# Reading an antibody interface on STARD5, mutation by mutation

The target is bovine StAR-related lipid transfer protein 5 (STARD5): MDLATAAQVSEAVAEKMLQYRRDKSGWKICREGNGVSVSWRPSVEFPGNLYKGEGIVNGTPEQVWDCVKPLAGTLRAQWDENVNSFEIIESLTDTLLFSRTTTPSAVMKLISPRDFVDLILVRTYEDGTISSNAANVEHPSCPPNPAYVRGFNHPCGCFCEPLPGEPNKTSLVTFFQTDLSGYLPQSVVDSFFPRSMAGFYANLEKAVKKFFG

The starting binder is an antibody Fv with a heavy chain (HC) and a light chain (LC): VH: QVQLQESGPGLVRPSQTLSLTCTVSGYSISSGYSWSWVRQPPGRGLEWIGYIYRSGSTTYNPSLKSRVTMLRDTSKNQFSLRLSSVTAADTAVYYCARLEVTLRGTVYFDYWGQGSLVTVSS VL: DIQMTQSPSSLSASVGDRVTITCRASQDISSYLNWYQQKPGKAPKLLIYRASSLESGVPSRFSGSGSGTDFTFTISSLQPEDIATYYCQQSYSTPYTFGQGTKVEIK

Co-folded model of the target and the binder:
């Protein structure tokens, strides 16, 4: 996929992510505590849920971004228990790239390892917000691999937002709508994502302190 | 409903510039993703010429890049094609079309004009 | 440029026949291939996108399959209104390229 085609696709994904970020209605809280809120609504992209995580992280926007960015030099795989590996397959620009992510088994091995192939765009905004915007694509260098179940990320990512007057705190809003594929009980899937999102924020807090504190 | 309509001269002399305009109705070209020109020589297949993205940036077929300019006029909801230094090989039906983008990495041409035959002849 | 080669260039079949058209890409394009129908004097019409996904309002007798370099388009039971030229088109990379077309006629 060349730069021109990928730019069009990734801009459409980023606009959808902005719509999710700005839409205040239709969200149902399914988990709340320790300064983190997880909400859901039905996905329009697949027969599953769109999840939103919201939380304040103790760290500067730059520190938090270095821990979560889906770019070269990320710290993400060093601390995120749901990321076994993150590989950049092809960079079209410094902020537009193809990646392959692998996940470990989860829920006492009920969820076997998955791999995900995504087109990723990073945007910056005038207020200092940085967003990651990812969605599933196919790539000739990453055909299906029998060692993994191929999963599909529908538009997902995060908004890493400065807090006015609080330079050492960051608002992080996350969105996930992931088709894990394969044959899984729906009750397992529905309990997994809210728990994993809450754990992500807890582990991120520890990671920022470890790497920068 | 989105409609596209080509307009322009049907006859152009060799070495001159072919100019076509696509008028879009039922949709703002500032809201769509990309607006394309595709041509089809009589009795032959389809050739993509290029597109103009809603930002104004352009991408052209390398085989035509040195001779092609595309512009948009958002106040008239139109986009245009200029092809310079034409020869008989540029005789074709010229279509304007919208390039639609999905959130799953797919692009395709969903709305087309009816086509305008342009003949290059002395 | 990614070259798209269709086969056959033309065919003639009876109403009710199964019709198969193939398209080969000069490089791996994953599943980023579309199929269009063009009736005489008309603009092309999208039938199938991303190799196998049927566009809304398109009859279920049309189908597509394949990935990588080899793709197949099928009409399960040819109807009189299916007289047209069919084009594959890769959407993987610019310049977007079309196959040369397959003309389908009724005997």
């Amino acid at each position: 996929m060349d730069l021109a085609t990928a730019a069009q696709v990734s801009e459409a994904v980023a606009e959808k992510m902005l719509q999710y970020r700005r839409d205040k209605s239709g969200w149902k809280i399914c988990r709340e505590g320790n300064g983190v809120s997880v909400s859901w609504r039905p996905s329009v992209e697949f027969p599953g849920n769109l999840y939103k995580g919201e939380g304040i992280v103790n760290g500067t926007p730059e520190q938090v971004w270095d821990c979560v960015k889906p770019l070269a030099g990320t710290l993400r795989a060093q601390w995120d228990e749901n990321v076994n590996s993150f590989e950049i397959i092809e960079s079209l620009t410094d902020t537009l790239l193809f990646s392959r992510t692998t996940t470990p088994s989860a829920v006492m091995k009920l969820i076997s390892p998955r791999d995900f192939v995504d087109l990723i765009l990073v945007r910056t905004y005038e207020d200092g917000t940085i967003s990651s915007n990812a969605a599933n694509v196919e790539h000739p260098s990453c055909p299906p691999n029998p060692a993994y179940v191929r999963g599909f990320n529908h538009p997902c990512g995060c908004f890493c937002e400065p807090l006015p007057g609080e330079p050492n705190k960051t608002s992080l809003v996350t969105f996930f709508q992931t088709d894990l594929s394969g044959y899984l009980p729906q009750s397992v899937v529905d309990s997994f994502f809210p728990r994993s999102m809450a754990g992500f924020y807890a582990n991120l807090e520890k990671a920022v302190k470890k790497f920068f504190g | 409903q989105v409609q596209l309509q080509e307009s322009g001269p049907g006859l152009v002399r060799p070495s001159q510039t072919l100019s076509l305009t696509c008028t879009v109705s039922g949709y703002s070209i500032s809201s769509g993703y990309s607006w394309s020109w595709v041509r089809q020589p009589p009795g032959r297949g389809l050739e993509w010429i290029g597109y103009i993205y809603r930002s104004g940036s352009t991408t052209y077929n390398p085989s035509l890049k040195s001779r092609v300019t595309m512009l948009r006029d958002t106040s008239k909801n139109q986009f245009s094609l200029r092809l310079s230094s034409v020869t008989a090989a540029d005789t074709a039906v010229y279509y304007c079309a919208r390039l639609e983008v999905t959130l799953r990495g797919t692009v395709y041409f969903d709305y087309w004009g009816q086509g305008s035959l342009v003949t290059v002849s002395s | 440029d990614i070259q798209m080669t269709q086969s056959p260039s033309s065919l003639s079949a009876s109403v009710g026949d199964r019709v198969t058209i193939t398209c080969r890409a000069s490089q791996d394009i994953s599943s980023y291939l579309n199929w269009y129908q063009q009736k005489p004097g008309k603009a092309p019409k999208l039938l199938i996108y991303r190799a196998s996904s049927l566009e809304s309002g398109v009859p279920s007798r049309f189908s597509g399959s394949g990935s990588g370099t080899d793709f197949t388009f099928t009409i399960s039971s040819l109807q009189p209104e299916d007289i047209a030229t069919y084009y594959c088109q890769q959407s993987y990379s610019t310049p977007y390229t079309f196959g040369q077309g397959t003309k389908v006629e009724i005997k």

Residues are numbered sequentially along each chain, without an antibody numbering scheme. Every structure and every effect on binding here is the call of a structure prediction model, with nothing measured.

The site combines the target's N-terminal helix with neighboring loops. In the starting model, HC Ser34, Tyr51 and Tyr53 gather around target Gln8, while HC Val101 and Leu103, in the CDR-H3 loop, lie along the helix. The light chain meets target Met1, Asp2 and Thr5, along with the loop carrying target Glu138 and Pro140.

Each variant is built from, and compared with, the best design so far, called the parent sequence.

## Along the N-terminal helix

With HC Arg54Tyr + HC Leu103Met + LC Glu55Gln, predicted affinity decreases. HC Arg54, in CDR-H2, forms a salt bridge with target Glu15, which the uncharged tyrosine only grazes. Methionine at HC 103 keeps leucine's partners, and LC 55, in CDR-L2, has no lasting contact in either form. The lost charge pair is a plausible cost, though the three effects cannot be separated here.

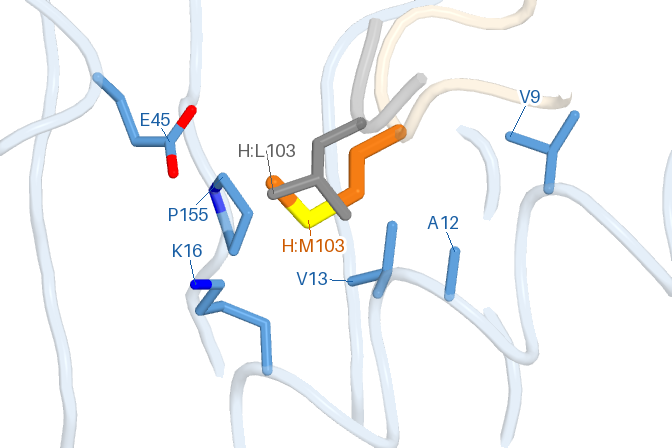
HC Leu103Met beside target Val9, Ala12, Val13, Lys16 and Pro155, with the old side chain in gray, the new one in orange and target residues in blue. In every panel, a dashed line is a polar contact in that particular model; some don't hold up in repeat predictions, and the text doesn't count them.

HC Tyr51Ser + LC Asp28Ile + LC Tyr92Leu + LC Tyr96Leu comes out behind in the prediction. HC Tyr51, in CDR-H2, hydrogen bonds to target Gln8 and the Ala4 backbone, and LC Tyr96, in CDR-L3, to target Thr5. Neither replacement holds a contact. Leucine at LC 92 still rests against target Met1 but gives up the bond to its backbone and the contact with target Pro140, which LC 28 touches before and after.

Elsewhere, HC Ser34 loses its bond to target Gln8 and HC Arg104 gains one to target Asn136. The likely lesson is that the tyrosines, as a group, offer a mix of reach and hydrogen bonding that their replacements lack.

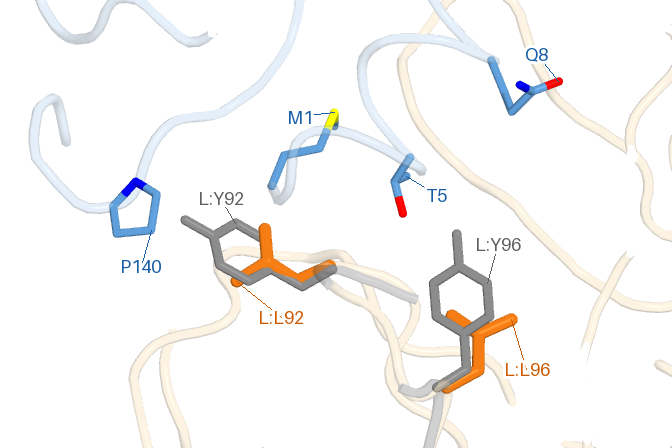
LC Tyr92Leu + LC Tyr96Leu with target Met1, Thr5, Gln8 and Pro140.

The predicted effect of HC Arg54Tyr + LC Arg50Tyr + LC Glu55Gln is negative. The new tyrosine at LC 50, in CDR-L2, settles against target Glu138, where arginine has no stable contact, and LC 55 stays out of the interface. The salt bridge from HC 54 to target Glu15 disappears again, and the added packing may be too little to repay it. The starting design remains the parent sequence.

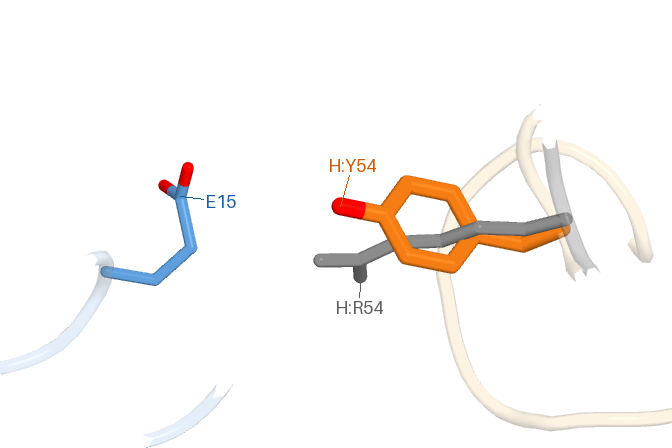
HC Arg54Tyr with target Glu15.

## CDR-H3 and the surface beside the helix

For HC Arg54Tyr + HC Ser55Arg + HC Thr102Lys + HC Arg104Tyr, predicted affinity rises, and this variant becomes the parent sequence. Arginine at HC 104 only brushes target Asn136. Tyrosine there nestles against target Ala135, Asn136, Phe152, His154 and Pro155 and hydrogen bonds to His154. A flat ring with a polar tip seems well suited to this partly aromatic, partly polar patch.

In CDR-H2, the bridge to target Glu15 is lost, but the previously idle HC 55 now bridges to target Glu11, albeit near the like charge of target Arg123. HC 102 skims target Val9 either way. The ring and the new bridge could both contribute, and neither is tested alone.

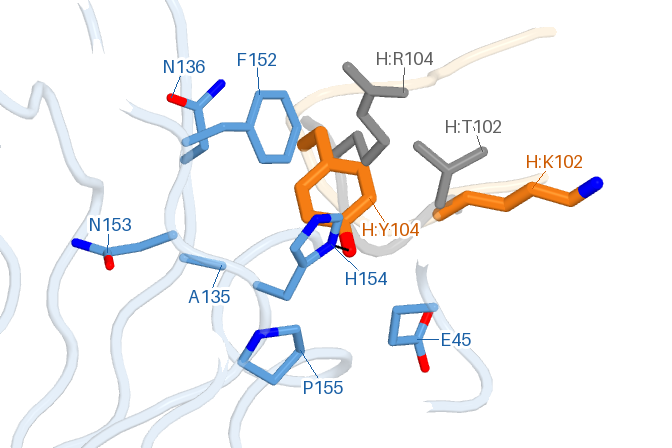
HC Arg104Tyr + HC Thr102Lys with target Glu45, Ala135, Asn136 and Phe152 through Pro155.

Predicted affinity falls sharply with HC Lys102Thr + HC Gly105Asn. HC 102 keeps its glancing contact. Glycine at HC 105 touches the target only lightly, whereas asparagine presses against target Val9, Leu119 and Val137 and bonds to the backbone of target Ala135 and Asn136. Meanwhile, HC Tyr104 loses its packing on those same two residues. The asparagine may crowd its neighbor or disturb a loop shape that needs glycine's flexibility, so added contacts need not mean a better interface.

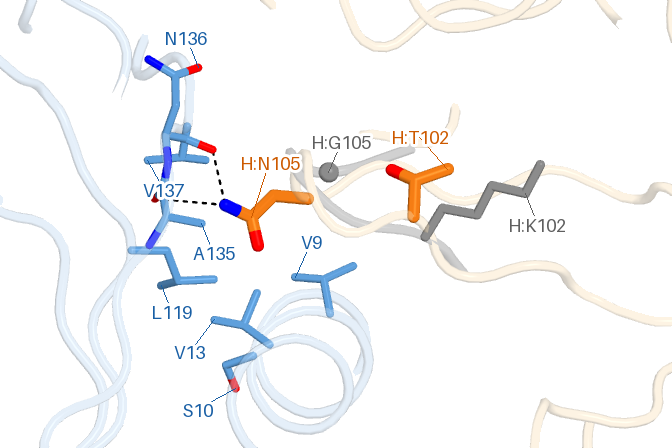
HC Gly105Asn + HC Lys102Thr with target Val9, Leu119, Ala135, Asn136 and Val137.

HC Glu100Thr + HC Lys102Thr + LC Ser30Asn leaves predicted affinity about level, and the parent sequence stays. The two CDR-H3 positions have little or no contact before or after. In CDR-L1, asparagine extends serine's contact with target Glu138 to His139 and Pro140, but LC Tyr32 lets go of target Met1 and LC Ser93 of target Asp2. These gains and losses may cancel.

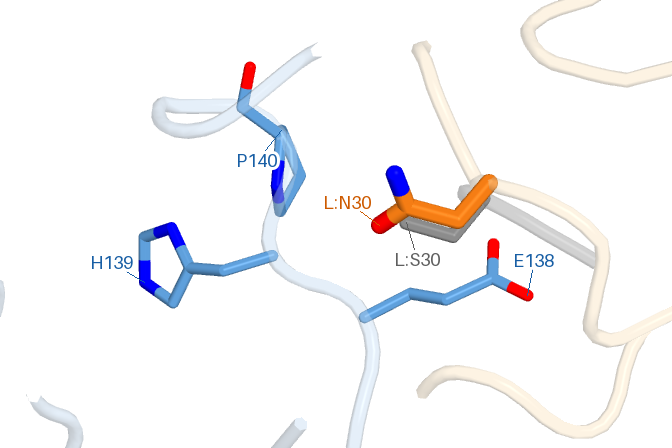
LC Ser30Asn with target Glu138, His139 and Pro140.

By the model, HC Leu99Phe + HC Lys102Thr is slightly less likely to bind. At the base of CDR-H3, leucine has no consistent contact and the larger phenylalanine just reaches target Gln8. HC 102 still skims target Val9. The contacts offer no clear reason for the dip.

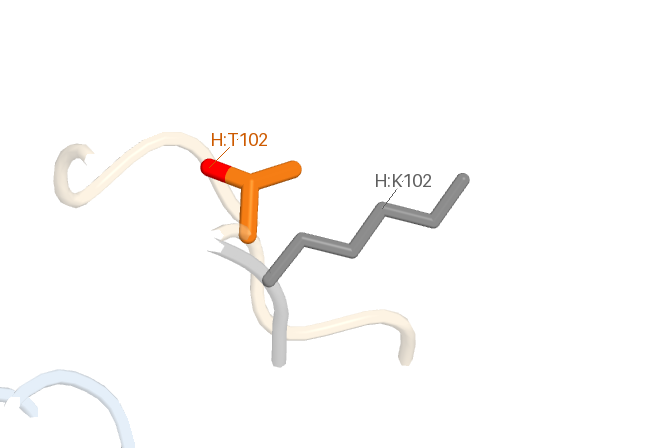
HC Lys102Thr, with no target residue near enough to be drawn.

HC Lys102Asp alone has a slightly positive predicted effect and joins the parent sequence. Aspartate grazes target Val9 just as lysine does, and the differences appear elsewhere. HC Tyr51 trades its bond to target Gln8 for one to target Asp2 and leans on target Ala4, while the backbone of HC Ser34 picks up Gln8. LC Asp28 leaves target Pro140, and LC Ser31 loses its backbone bond to target Glu138. Reversing the charge may subtly change how the whole Fv sits.

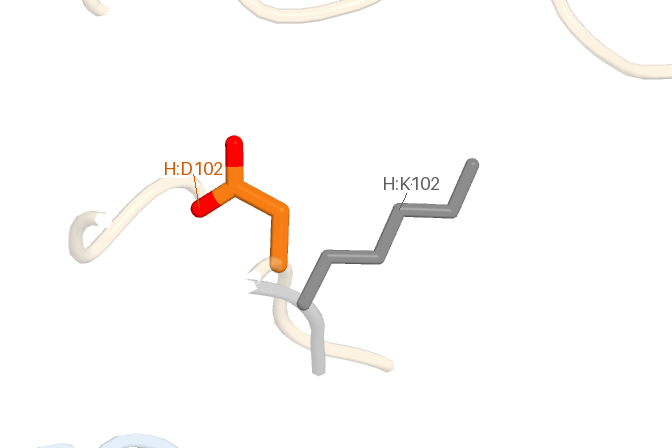
HC Lys102Asp, with no target residue within drawing range.

## Heavy chain contacts on the helix and the light chain rim

With HC Tyr54His, predicted affinity is essentially unchanged, so tyrosine stays. In the current parent sequence this CDR-H2 tyrosine hydrogen bonds to target Glu11, which histidine hardly reaches. HC Tyr53 takes over that bond while losing its packing on target Gln8, and the backbone bond to Gln8 passes from HC Ser34 to HC Leu99. Neighbors appear able to compensate here.

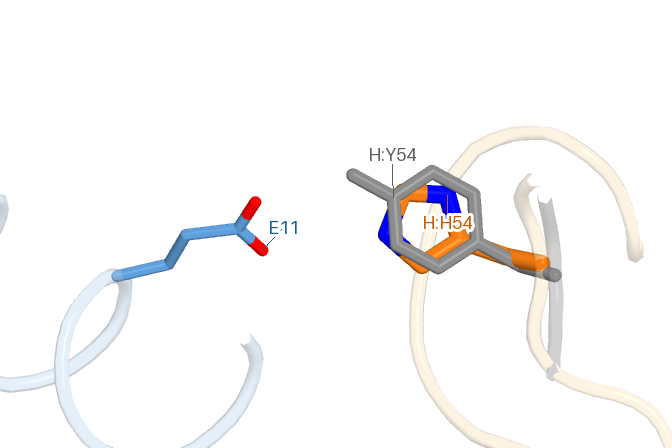
HC Tyr54His with target Glu11.

HC Glu100Gln + LC Ser91Thr comes out behind in the prediction. One mutation removes a charge from CDR-H3 and the other adds a methyl group to CDR-L3. Neither position holds a target contact before or after, so contacts do not explain the result. An effect on loop support is possible.

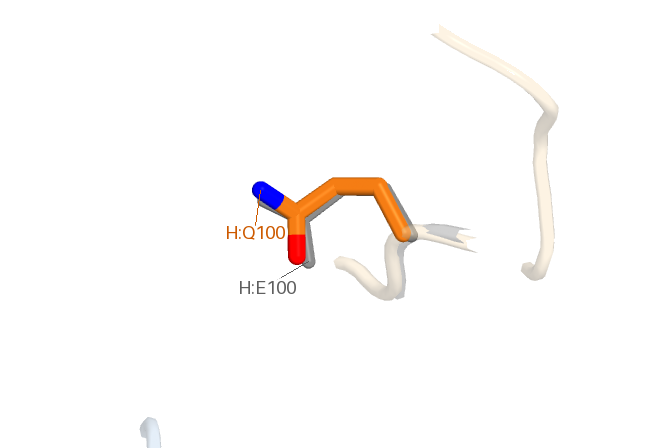
HC Glu100Gln, with no target residue close enough to show.

On its own, HC Leu103Met makes predicted affinity decrease slightly. Both side chains sit against target Ala12, Val13, Lys16 and Pro155, while the backbone bond from HC Ser34 to target Gln8 is lost. Branched leucine may fit this largely hydrophobic surface a little better than the more flexible methionine.

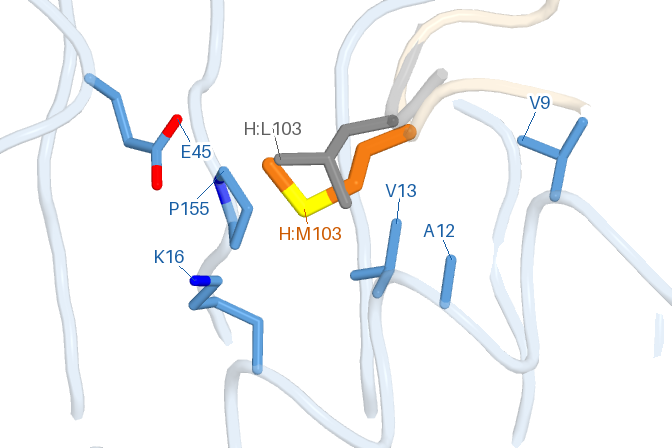
HC Leu103Met among target Val9, Ala12, Val13, Lys16, Glu45 and Pro155.

HC Leu99Asn + LC Ser30His comes out slightly ahead in the prediction, and both mutations enter the parent sequence. Where leucine now just brushes target Gln8, asparagine bonds to it through its own backbone, suggesting a shift in loop position. Histidine rests on target Glu138 as serine does. HC Ser34 loses its bonds to target Gln8 and HC Tyr51 loses one to target Thr5, which may be why the shared gain is small.

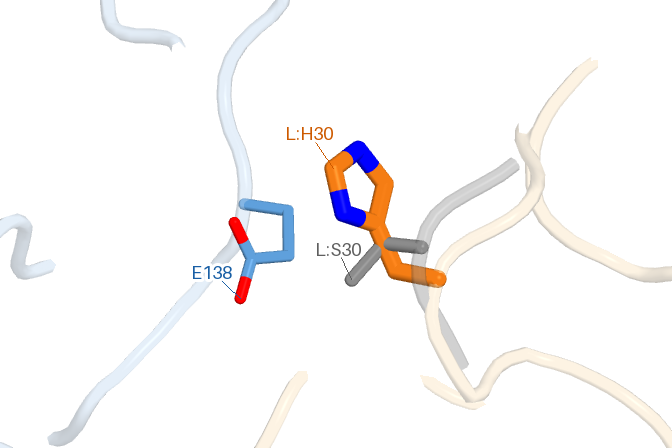
LC Ser30His with target Glu138.

The predicted effect of HC Tyr53Leu is strongly negative. This CDR-H2 tyrosine now lies against target Ala4, and so does leucine. HC Ser34 even regains a bond to target Gln8, and HC Val107 meets target Thr5. The contacts do not account for so large a drop, but the single mutation shows that the model is sensitive to this position. The aromatic ring may brace the loops against the helix.

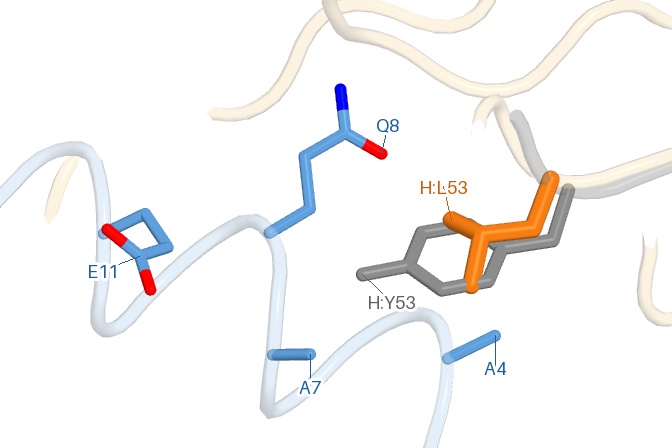
HC Tyr53Leu with target Ala4, Ala7, Gln8 and Glu11.

Predicted affinity falls slightly with HC Asn99Leu + HC Glu100Thr + LC His30Ser. HC 99 loses its backbone bond to target Gln8, HC 100 loses a faint touch on the same residue, and LC 30 stays on target Glu138. HC Ser34 and Tyr51 return to Gln8, while HC Tyr51 and Tyr53 leave target Ala4 and Tyr51 releases target Asp2. The result fits with undoing the earlier small gain, though HC Glu100Thr may contribute.

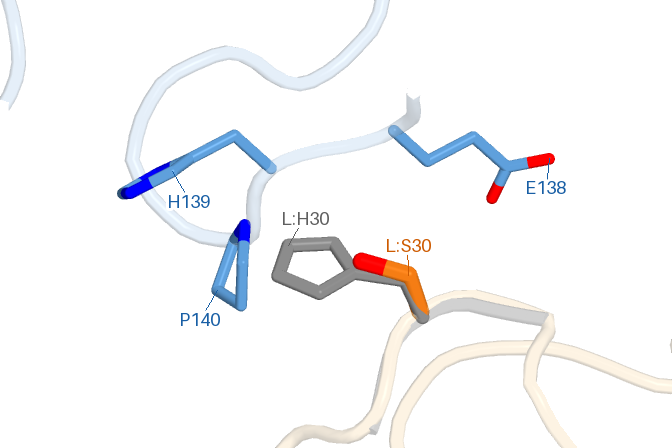
LC His30Ser with target Glu138, His139 and Pro140, the old binder overlaid on the new pose.

## The interface as a whole

The best design carries HC Arg54Tyr + HC Ser55Arg + HC Leu99Asn + HC Thr102Asp + HC Arg104Tyr + LC Ser30His. It comes out far ahead of the start in the prediction, with a confidently modelled interface.

Its sequence is: VH: QVQLQESGPGLVRPSQTLSLTCTVSGYSISSGYSWSWVRQPPGRGLEWIGYIYYRGSTTYNPSLKSRVTMLRDTSKNQFSLRLSSVTAADTAVYYCARNEVDLYGTVYFDYWGQGSLVTVSS VL: DIQMTQSPSSLSASVGDRVTITCRASQDIHSYLNWYQQKPGKAPKLLIYRASSLESGVPSRFSGSGSGTDFTFTISSLQPEDIATYYCQQSYSTPYTFGQGTKVEIK

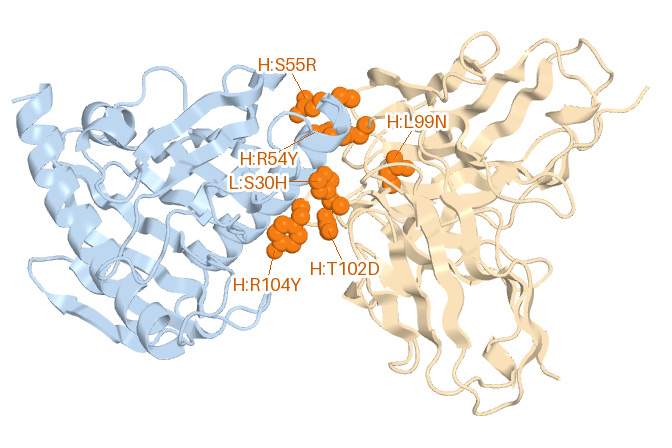
The final complex, with the target in pale blue, the binder in pale orange and side chains that differ from the start as orange spheres.

On STARD5, the predictions favor a CDR-H3 that covers both the helix and the patch beside it. That means compact hydrophobic side chains at HC Val101 and Leu103 along target Gln8 to Lys16, and a tyrosine at HC 104 against target Phe152, His154 and Pro155, although that ring is never tested alone. Smaller preferences are for aspartate over lysine at HC 102 and for HC Asn99 paired with LC His30.

Around this core, the model favors aromatic side chains with polar groups: HC Tyr51 and Tyr53 at target Ala4, with Tyr51 bonding to target Asp2, LC Tyr96 at target Thr5, and LC Tyr32 and His30 at target Glu138. HC 54 accepts tyrosine or histidine about equally.

The predictions argue most strongly against leucine at HC 53 and, less directly, against replacing HC Gly105 with asparagine. They also disfavor stripping out several interface tyrosines together, and they suggest care with HC Glu100 and LC Ser91, where a pair of mild substitutions lowers predicted affinity without any steady contact with the target.